Scientist: The target is a bacterial GxxExxY protein: MCNNEDHDLSWRVIGLAIEVHRQLGPGLLERVYEECLCYELQQAGIPFLRQSRLPLRYKATELNCGFLIDLVIDNSLIVEIKSVDQILPVHEAQLLTHLRLSRIPLGLLMNFNTAVLKDGIRRRRV
The starting design is a 64-residue minibinder: MKEAIRFVKSLSPSDLKFLKKVANKSIPGKIPTDEEHAEVWKRGFEFKHIFLVMKYLRWLRANQ

In silico complex, binder last:
């Protein structure tokens, strides 16, 4: 069950991302936005994991090629950072897969290559 | 906080040493190696366990 703390966390993270977008504007590489968002998360005291791998189990074999998650925040939110012309269905499908495999219930797909960041955010829940 | 302390106390010395290593990297935003990530899962741990150890370590630092 989602509670007020989960809603508060996503709102806080969106606010930090908006500040990053205000400072940098669109059109930069994803890694730049990731570095700056992580800086803001650290300043806000919000715990996170970067570039975390999930194992892939295929048949009876566990493969190390796994899935790569940009940010896992306070074990309650996944953030995937994009800098693309538009978010595609494959991007949303990948986020859903990450949520299911990680057992984290809420995800944000953030496309920083937008004039207004809020227009580049998609929320998915499982 | 009770959950974090219970989890840390349930760990073998080897698992605690390992998870502290991963958590200490993650607190300042460093990325653990691919081998360290694989070892977390191999030992039977998940992201939540790393966050519990991070919470415990941050609490210890705040209470020194």
């Amino acid at each position: 069950m989602c509670n007020n703390e989960d809603h508060d966390l996503s709102w806080r993270v969106i606010g930090l991302a908006i500040e990053v977008h205000r400072q940098l504007g669109p059109g930069l590489l994803e890694r730049v936005y990731e570095e700056c968002l992580c800086y803001e998360l650290q300043q806000a005291g919000i715990p996170f994991l970067r570039q975390s791998r999930l194992p892939l189990r295929y048949k009876a074999t566990e493969l190390n090629c796994g899935f790569l998650i940009d940010l896992v925040i306070d074990n309650s939110l996944i953030v995937e950072i994009k800098s693309v012309d538009q978010i595609l269905p494959v991007h949303e499908a990948q986020l859903l897969t990450h949520l299911r495999l990680s057992r984290i219930p809420l995800g944000l797909l953030m496309n920083f290559n937008t004039a207004v960041l809020k227009d580049g955010i998609r929320r998915r829940r499982v | 906080m009770k959950e974090a302390i219970r989890f840390v106390k349930s760990l073998s010395p080897s698992d605690l040493k390992f998870l502290k290593k991963v958590a200490n990297k993650s607190i300042p935003g460093k990325i653990p190696t691919d081998e360290e990530h694989a070892e977390v899962w191999k030992r039977g741990f998940e992201f939540k366990h790393i966050f519990l150890v991070m919470k415990y370590l941050r609490w210890l630092r705040a209470n020194q």
How does it sit?

Colleague: The structures and binding outcomes here are all computed, not measured. The binder's fourth helix lies across target strands, with F47 against target L49, S52, L54, I69, V72 and S102, and F51 against target P47 to L49 and V72 to N75. Binder I50 and M54 touch target L49 and P47, respectively. From the third helix, D34 forms a salt bridge with target R53, and W41 rests on target L54 and P55.

Scientist: True or false: the substitution R58M costs the binder some binding.

Colleague: False; it gains predicted binding and becomes the working design. In the fourth helix, arginine hydrogen-bonds to the target's G45 backbone, whereas methionine only grazes G45 and P47. A salt bridge appears between binder K55 and target D74, which may explain the gain.

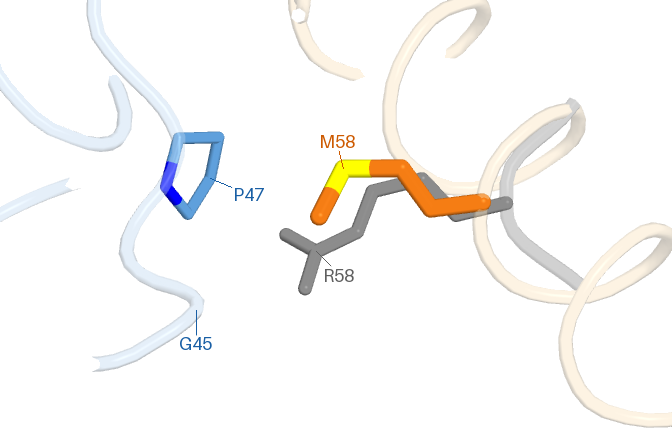
R58M beside target G45 and P47, with the old side chain gray, the new one orange and target residues blue. In every panel, a dashed line is a polar contact in that particular model; only those that persist from model to model count as bonds in the text.

Scientist: Does F51Y make a better or a worse binder?

Colleague: A far worse one, by prediction. Tyrosine keeps phenylalanine's neighbors and adds hydrogen bonds to the backbone of target L49 and V72. Those contacts don't explain the loss, though burying a hydroxyl may cost more than the bonds repay.

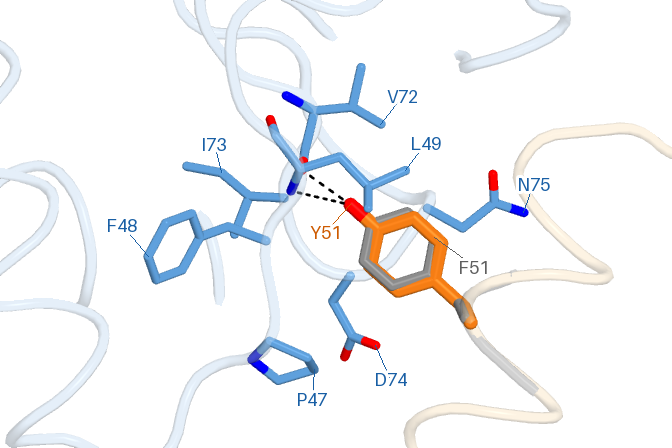
F51Y among target P47 to L49 and V72 to N75.

Scientist: Does E46Q with F47Y weaken binding?

Colleague: Yes, it is predicted to be weaker. Binder loop residue 46 loses its salt bridge to target R103. Tyrosine 47 gains a hydrogen bond to the target's R53 backbone but loses touch with I69. Either substitution could be responsible.

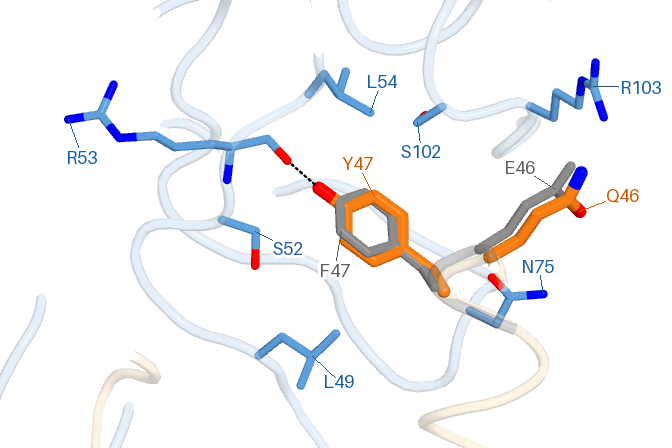
F47Y and E46Q near target L49, R53 and R103.

Scientist: Is binding preserved with F51K and M54R?

Colleague: No, predicted binding falls sharply, and the binder cannot be placed reliably. Both original side chains lie against target P47, and that patch probably suits hydrophobic groups better than charges.

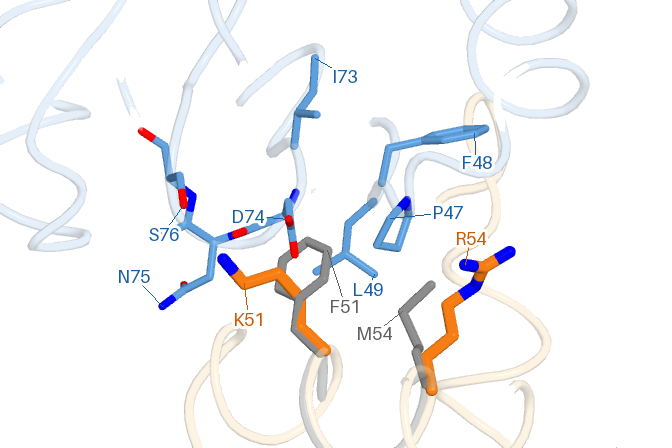
F51K and M54R laid onto the earlier design's pose, near target P47, L49 and D74.

Scientist: Suppose someone swaps in E46F and M54E. Is that an upgrade?

Colleague: No, a large predicted downgrade, with no dependable binding position. Phenylalanine cannot keep the salt bridge to target R103, and glutamate puts a charge where methionine meets target P47, plausibly a poor match.

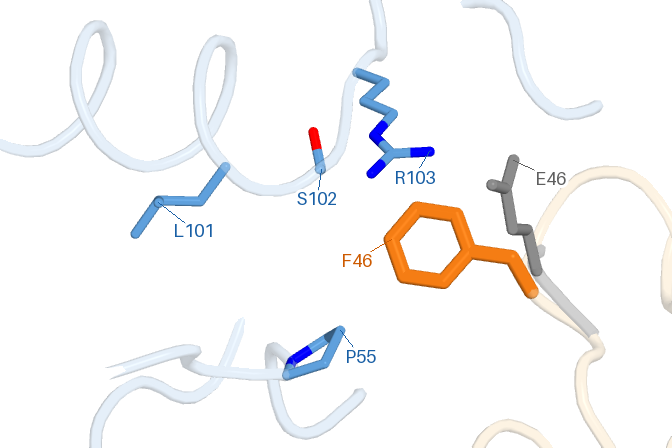
E46F near target P55, S102 and R103.

Scientist: With P32L and E46R, does the binder become less sticky?

Colleague: No, it is modelled as stickier, and both join R58M in the working design. Binder loop position 32 has no lasting target contact before or after, and R46 gives up the bridge to target R103. Hydrogen bonds from binder G29 to target R50 and binder W41 to target R53 also disappear, so the contacts leave this gain unexplained.

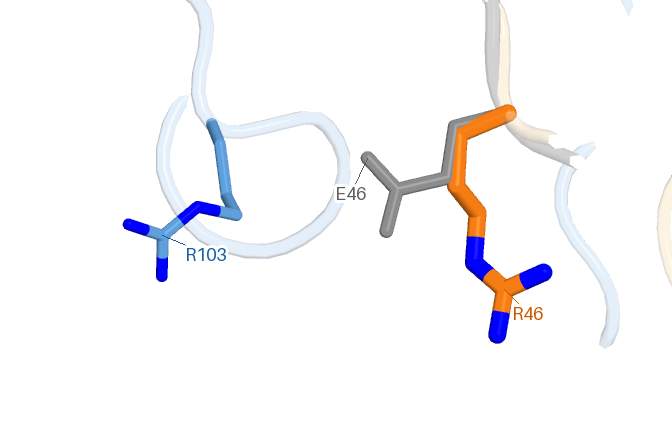
E46R beside target R103.

Scientist: True or false: K48S with F51A costs binding.

Colleague: True, and the computed loss is large. In the fourth helix, serine 48 keeps lysine's backbone hydrogen bond to target N75 and adds packing there. Alanine 51 merely brushes N75, and binder F47 loses target I69. Removing the ring is the likeliest cause, though this step doesn't isolate it.

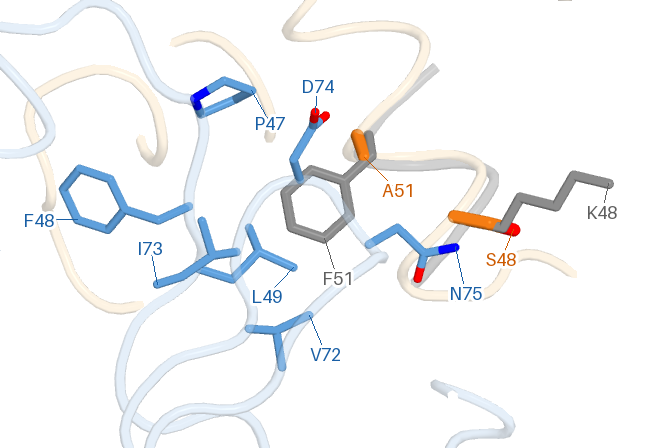
F51A and K48S near target L49, V72 and N75.

Scientist: Is the binder better or worse with D34E and F51L?

Colleague: Worse, in the prediction. The longer glutamate still touches target R53 but loses the salt bridge. Leucine remains hydrophobic yet fails to reach target V72 and I73 as phenylalanine does. Both losses may contribute.

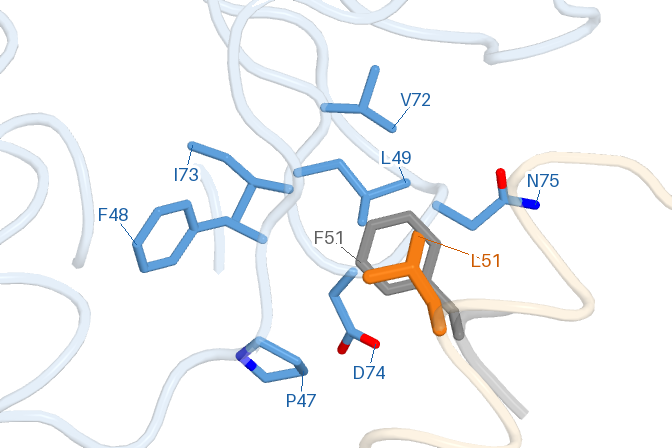
F51L near target L49, V72 and I73.

Scientist: Do F47H and M54L make a weaker binder?

Colleague: Yes, it is expected to be much weaker. Leucine 54 keeps methionine's contact with target P47, but histidine 47 retains only target L49 and L54. Its smaller, more polar ring probably fills this largely hydrophobic site poorly.

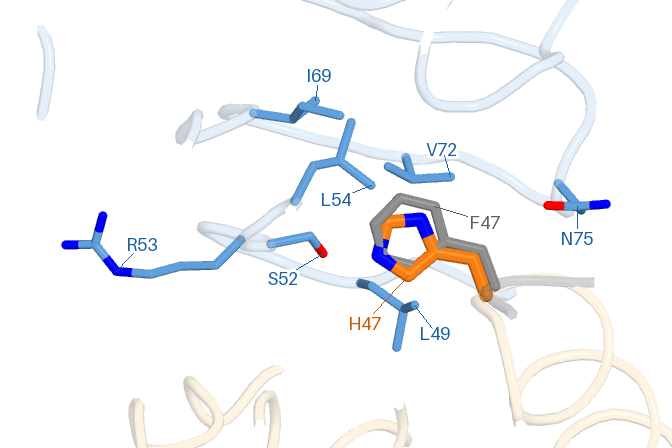
F47H near target L49, L54, I69 and V72.

Scientist: Is binding preserved with P28N and H37E?

Colleague: Yes, predicted binding is essentially preserved, and the working design stays as it is. Binder loop residue 28 keeps its backbone hydrogen bond to target Q42. In the third helix, H37 leans on target S52 and R53, while glutamate touches R53 and bonds to its backbone. Binder G29 regains its bond to target R50, without overall benefit.

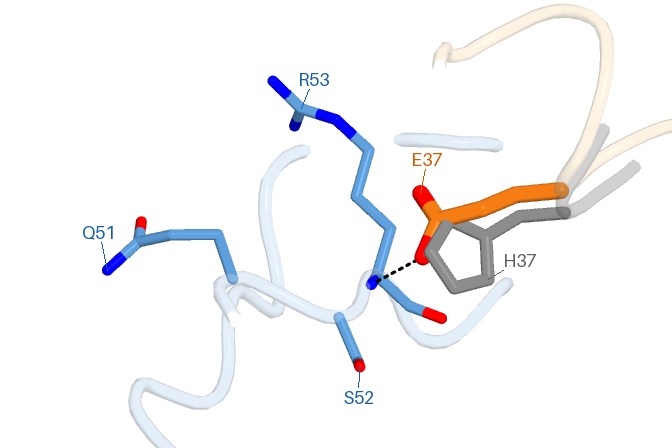
H37E beside target Q51, S52 and R53.

Scientist: Would swapping in G29A and F51M be an upgrade?

Colleague: No, a steep computed downgrade, leaving the binder's placement uncertain. Its loop glycine skims target Q42, F48 and R50, so alanine might crowd or strain that spot, while methionine lacks the flat ring at 51. Their effects can't be separated here.

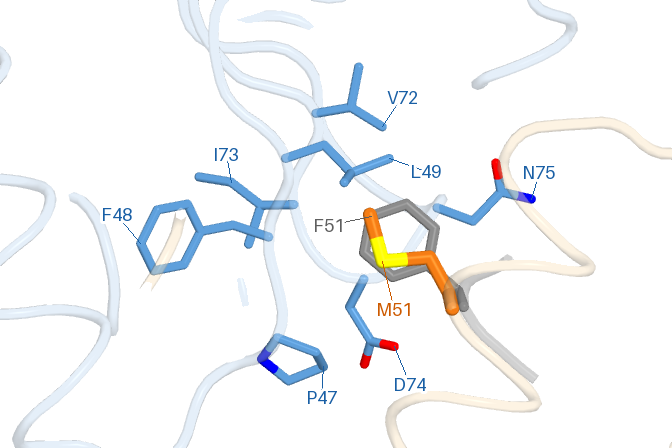
F51M near target P47, L49 and V72.

Scientist: Do D34Q and M54Q leave it less sticky?

Colleague: Yes, less sticky as modelled. Glutamine 34 trades the salt bridge with target R53 for a hydrogen bond to the target's N64 backbone. Glutamine 54 only grazes target P47, and binder K55 loses its bridge to target D74. Neutral amides seem poor replacements for these charge pairs and hydrophobic packing.

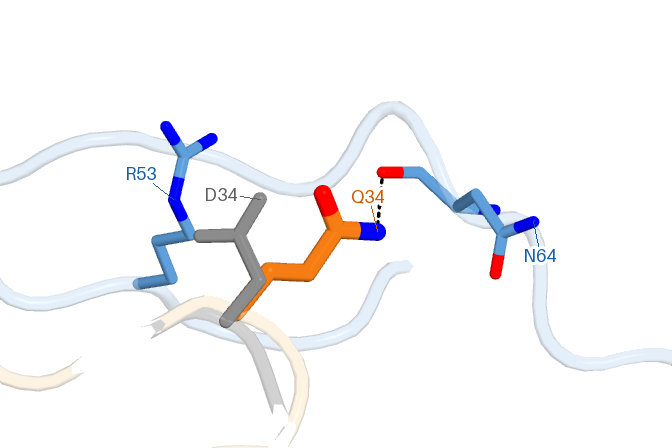
D34Q beside target R53 and N64.

Scientist: True or false: S26W with K55Y costs binding.

Colleague: True, predicted binding drops greatly. In the second helix, S26 hardly reaches the target, whereas tryptophan covers target G45 to F48. Binder P28 loses its bond to target Q42, and binder M54 shifts from target P47 to L49. Tyrosine 55 replaces the salt bridge to target D74 with hydrogen bonds. The extra bulk may disturb the fit.

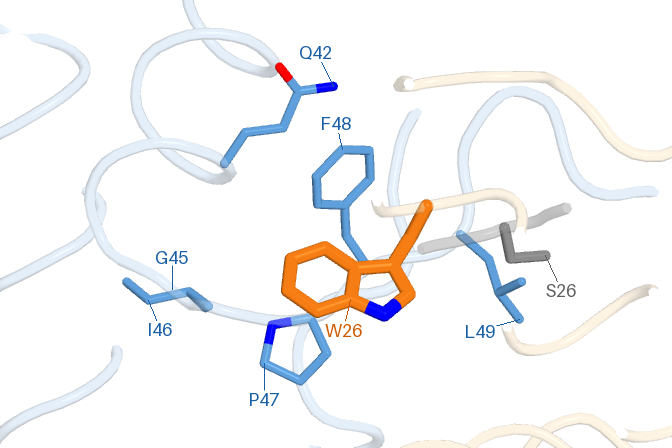
S26W near target Q42 and G45 to L49.

Scientist: Better or worse with S26R and D34K?

Colleague: Far worse, computationally. Arginine 26 finds no stable partner, and binder P28 again loses target Q42. Lysine 34 bonds to the target's N64 backbone but puts a positive charge beside R53, plausibly turning attraction into repulsion.

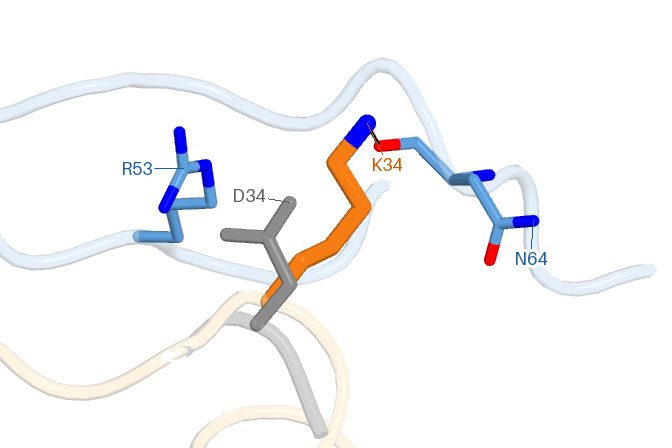
D34K beside target R53 and N64.

Scientist: Does I27V with F51R weaken it?

Colleague: Yes, predicted binding is much weaker, and no trustworthy arrangement emerges. In the second helix, I27 only brushes target Q42, so the charge replacing the closely packed F51 is the stronger suspect.

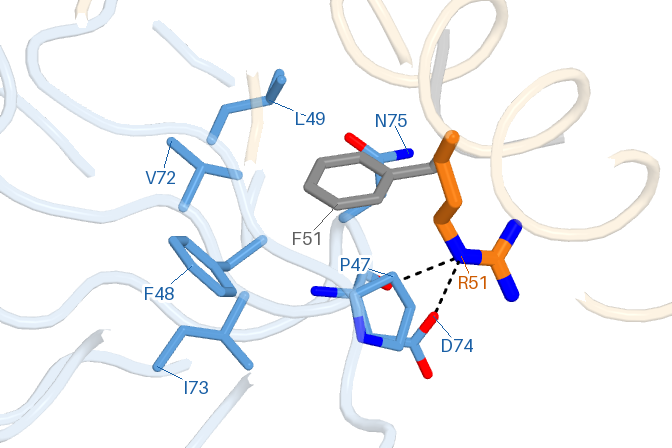
F51R near target L49, V72 and D74.

Scientist: Is binding preserved with S26A and H37Q?

Colleague: Preserved and improved, by prediction, so both enter the working design. Alanine, like serine, lightly touches target F48 and L49. Glutamine replaces histidine's packing with hydrogen bonds to the backbone of target Q51 and R53, and binder G29 regains target R50. An amide both donates and accepts hydrogen bonds, which may suit this exposed backbone, although alanine could share the credit.

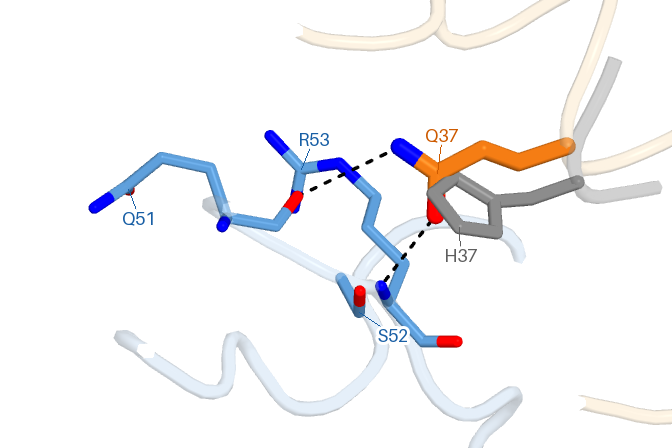
H37Q beside target Q51, S52 and R53.

Scientist: Suppose the step is F51M with K55R. An upgrade?

Colleague: No, a predicted downgrade. Methionine reaches the same target residues as phenylalanine, perhaps less snugly. Arginine 55 loses the bridge to target D74 despite keeping the charge. Binder K48 trades its hydrogen bond to target N75 for packing, and binder M58 settles against target G45.

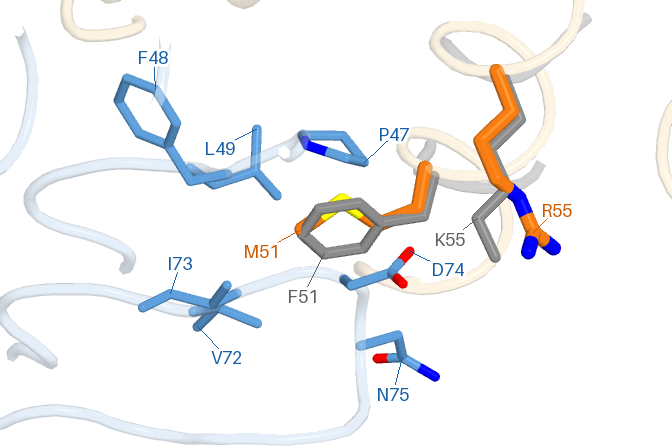
F51M and K55R near target P47, D74 and N75.

Scientist: With I50F and F51Y, is it less sticky?

Colleague: Yes, far less in the prediction. Phenylalanine 50 touches target L49 as isoleucine does, tyrosine again bonds to the backbone of target L49 and V72, and binder F47 loses target I69. Since F51Y alone fares similarly, it may account for much of the loss.

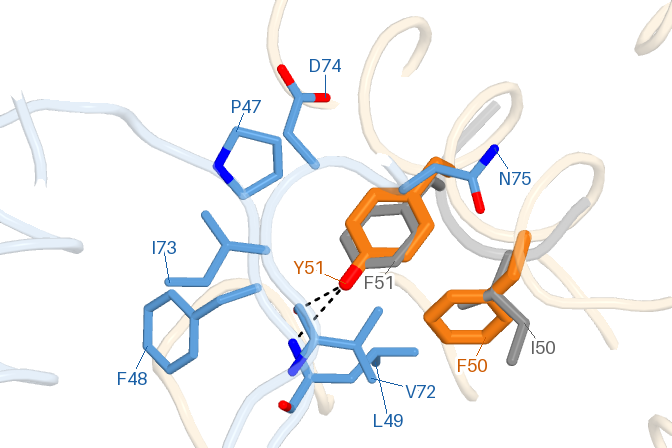
F51Y and I50F near target L49, V72 and N75.

Scientist: Which design comes out best overall?

Colleague: The one carrying S26A, P32L, H37Q, E46R and R58M, predicted to bind far better than the start, with a confidently modelled interface: MKEAIRFVKSLSPSDLKFLKKVANKAIPGKILTDEEQAEVWKRGFRFKHIFLVMKYLMWLRANQ

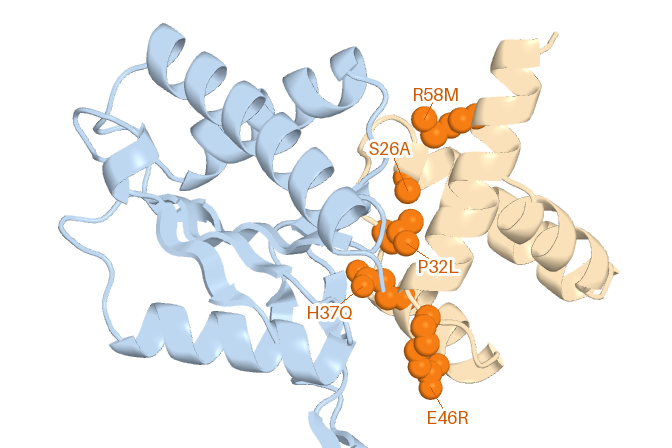
The final complex, with the target pale blue, the binder pale orange and side chains that differ from the start as orange spheres.

Scientist: What does this target want from a binder?

Colleague: The predictions favor phenylalanines at binder 47 and 51, on the hydrophobic surface around target L49 and V72, flanked by hydrophobic W41, I50 and M54 on the binder. Around that core, they favor binder D34 paired with target R53, binder K55 paired with target D74, and glutamine at 37 bonding to the target backbone. Binder I31 adds packing, and the backbones of binder G29 and K48 add hydrogen bonds. Methionine is preferred to arginine at binder 58.

They disfavor every replacement tried at binder 51, whether smaller, more flexible, charged or hydroxyl-bearing. Variants with more polar rings at 47, polar residues at 54, bulk at 26, or broken salt bridges at 34 and 55 also lose predicted binding. Most of those substitutions come in pairs, so the individual preferences remain inferences.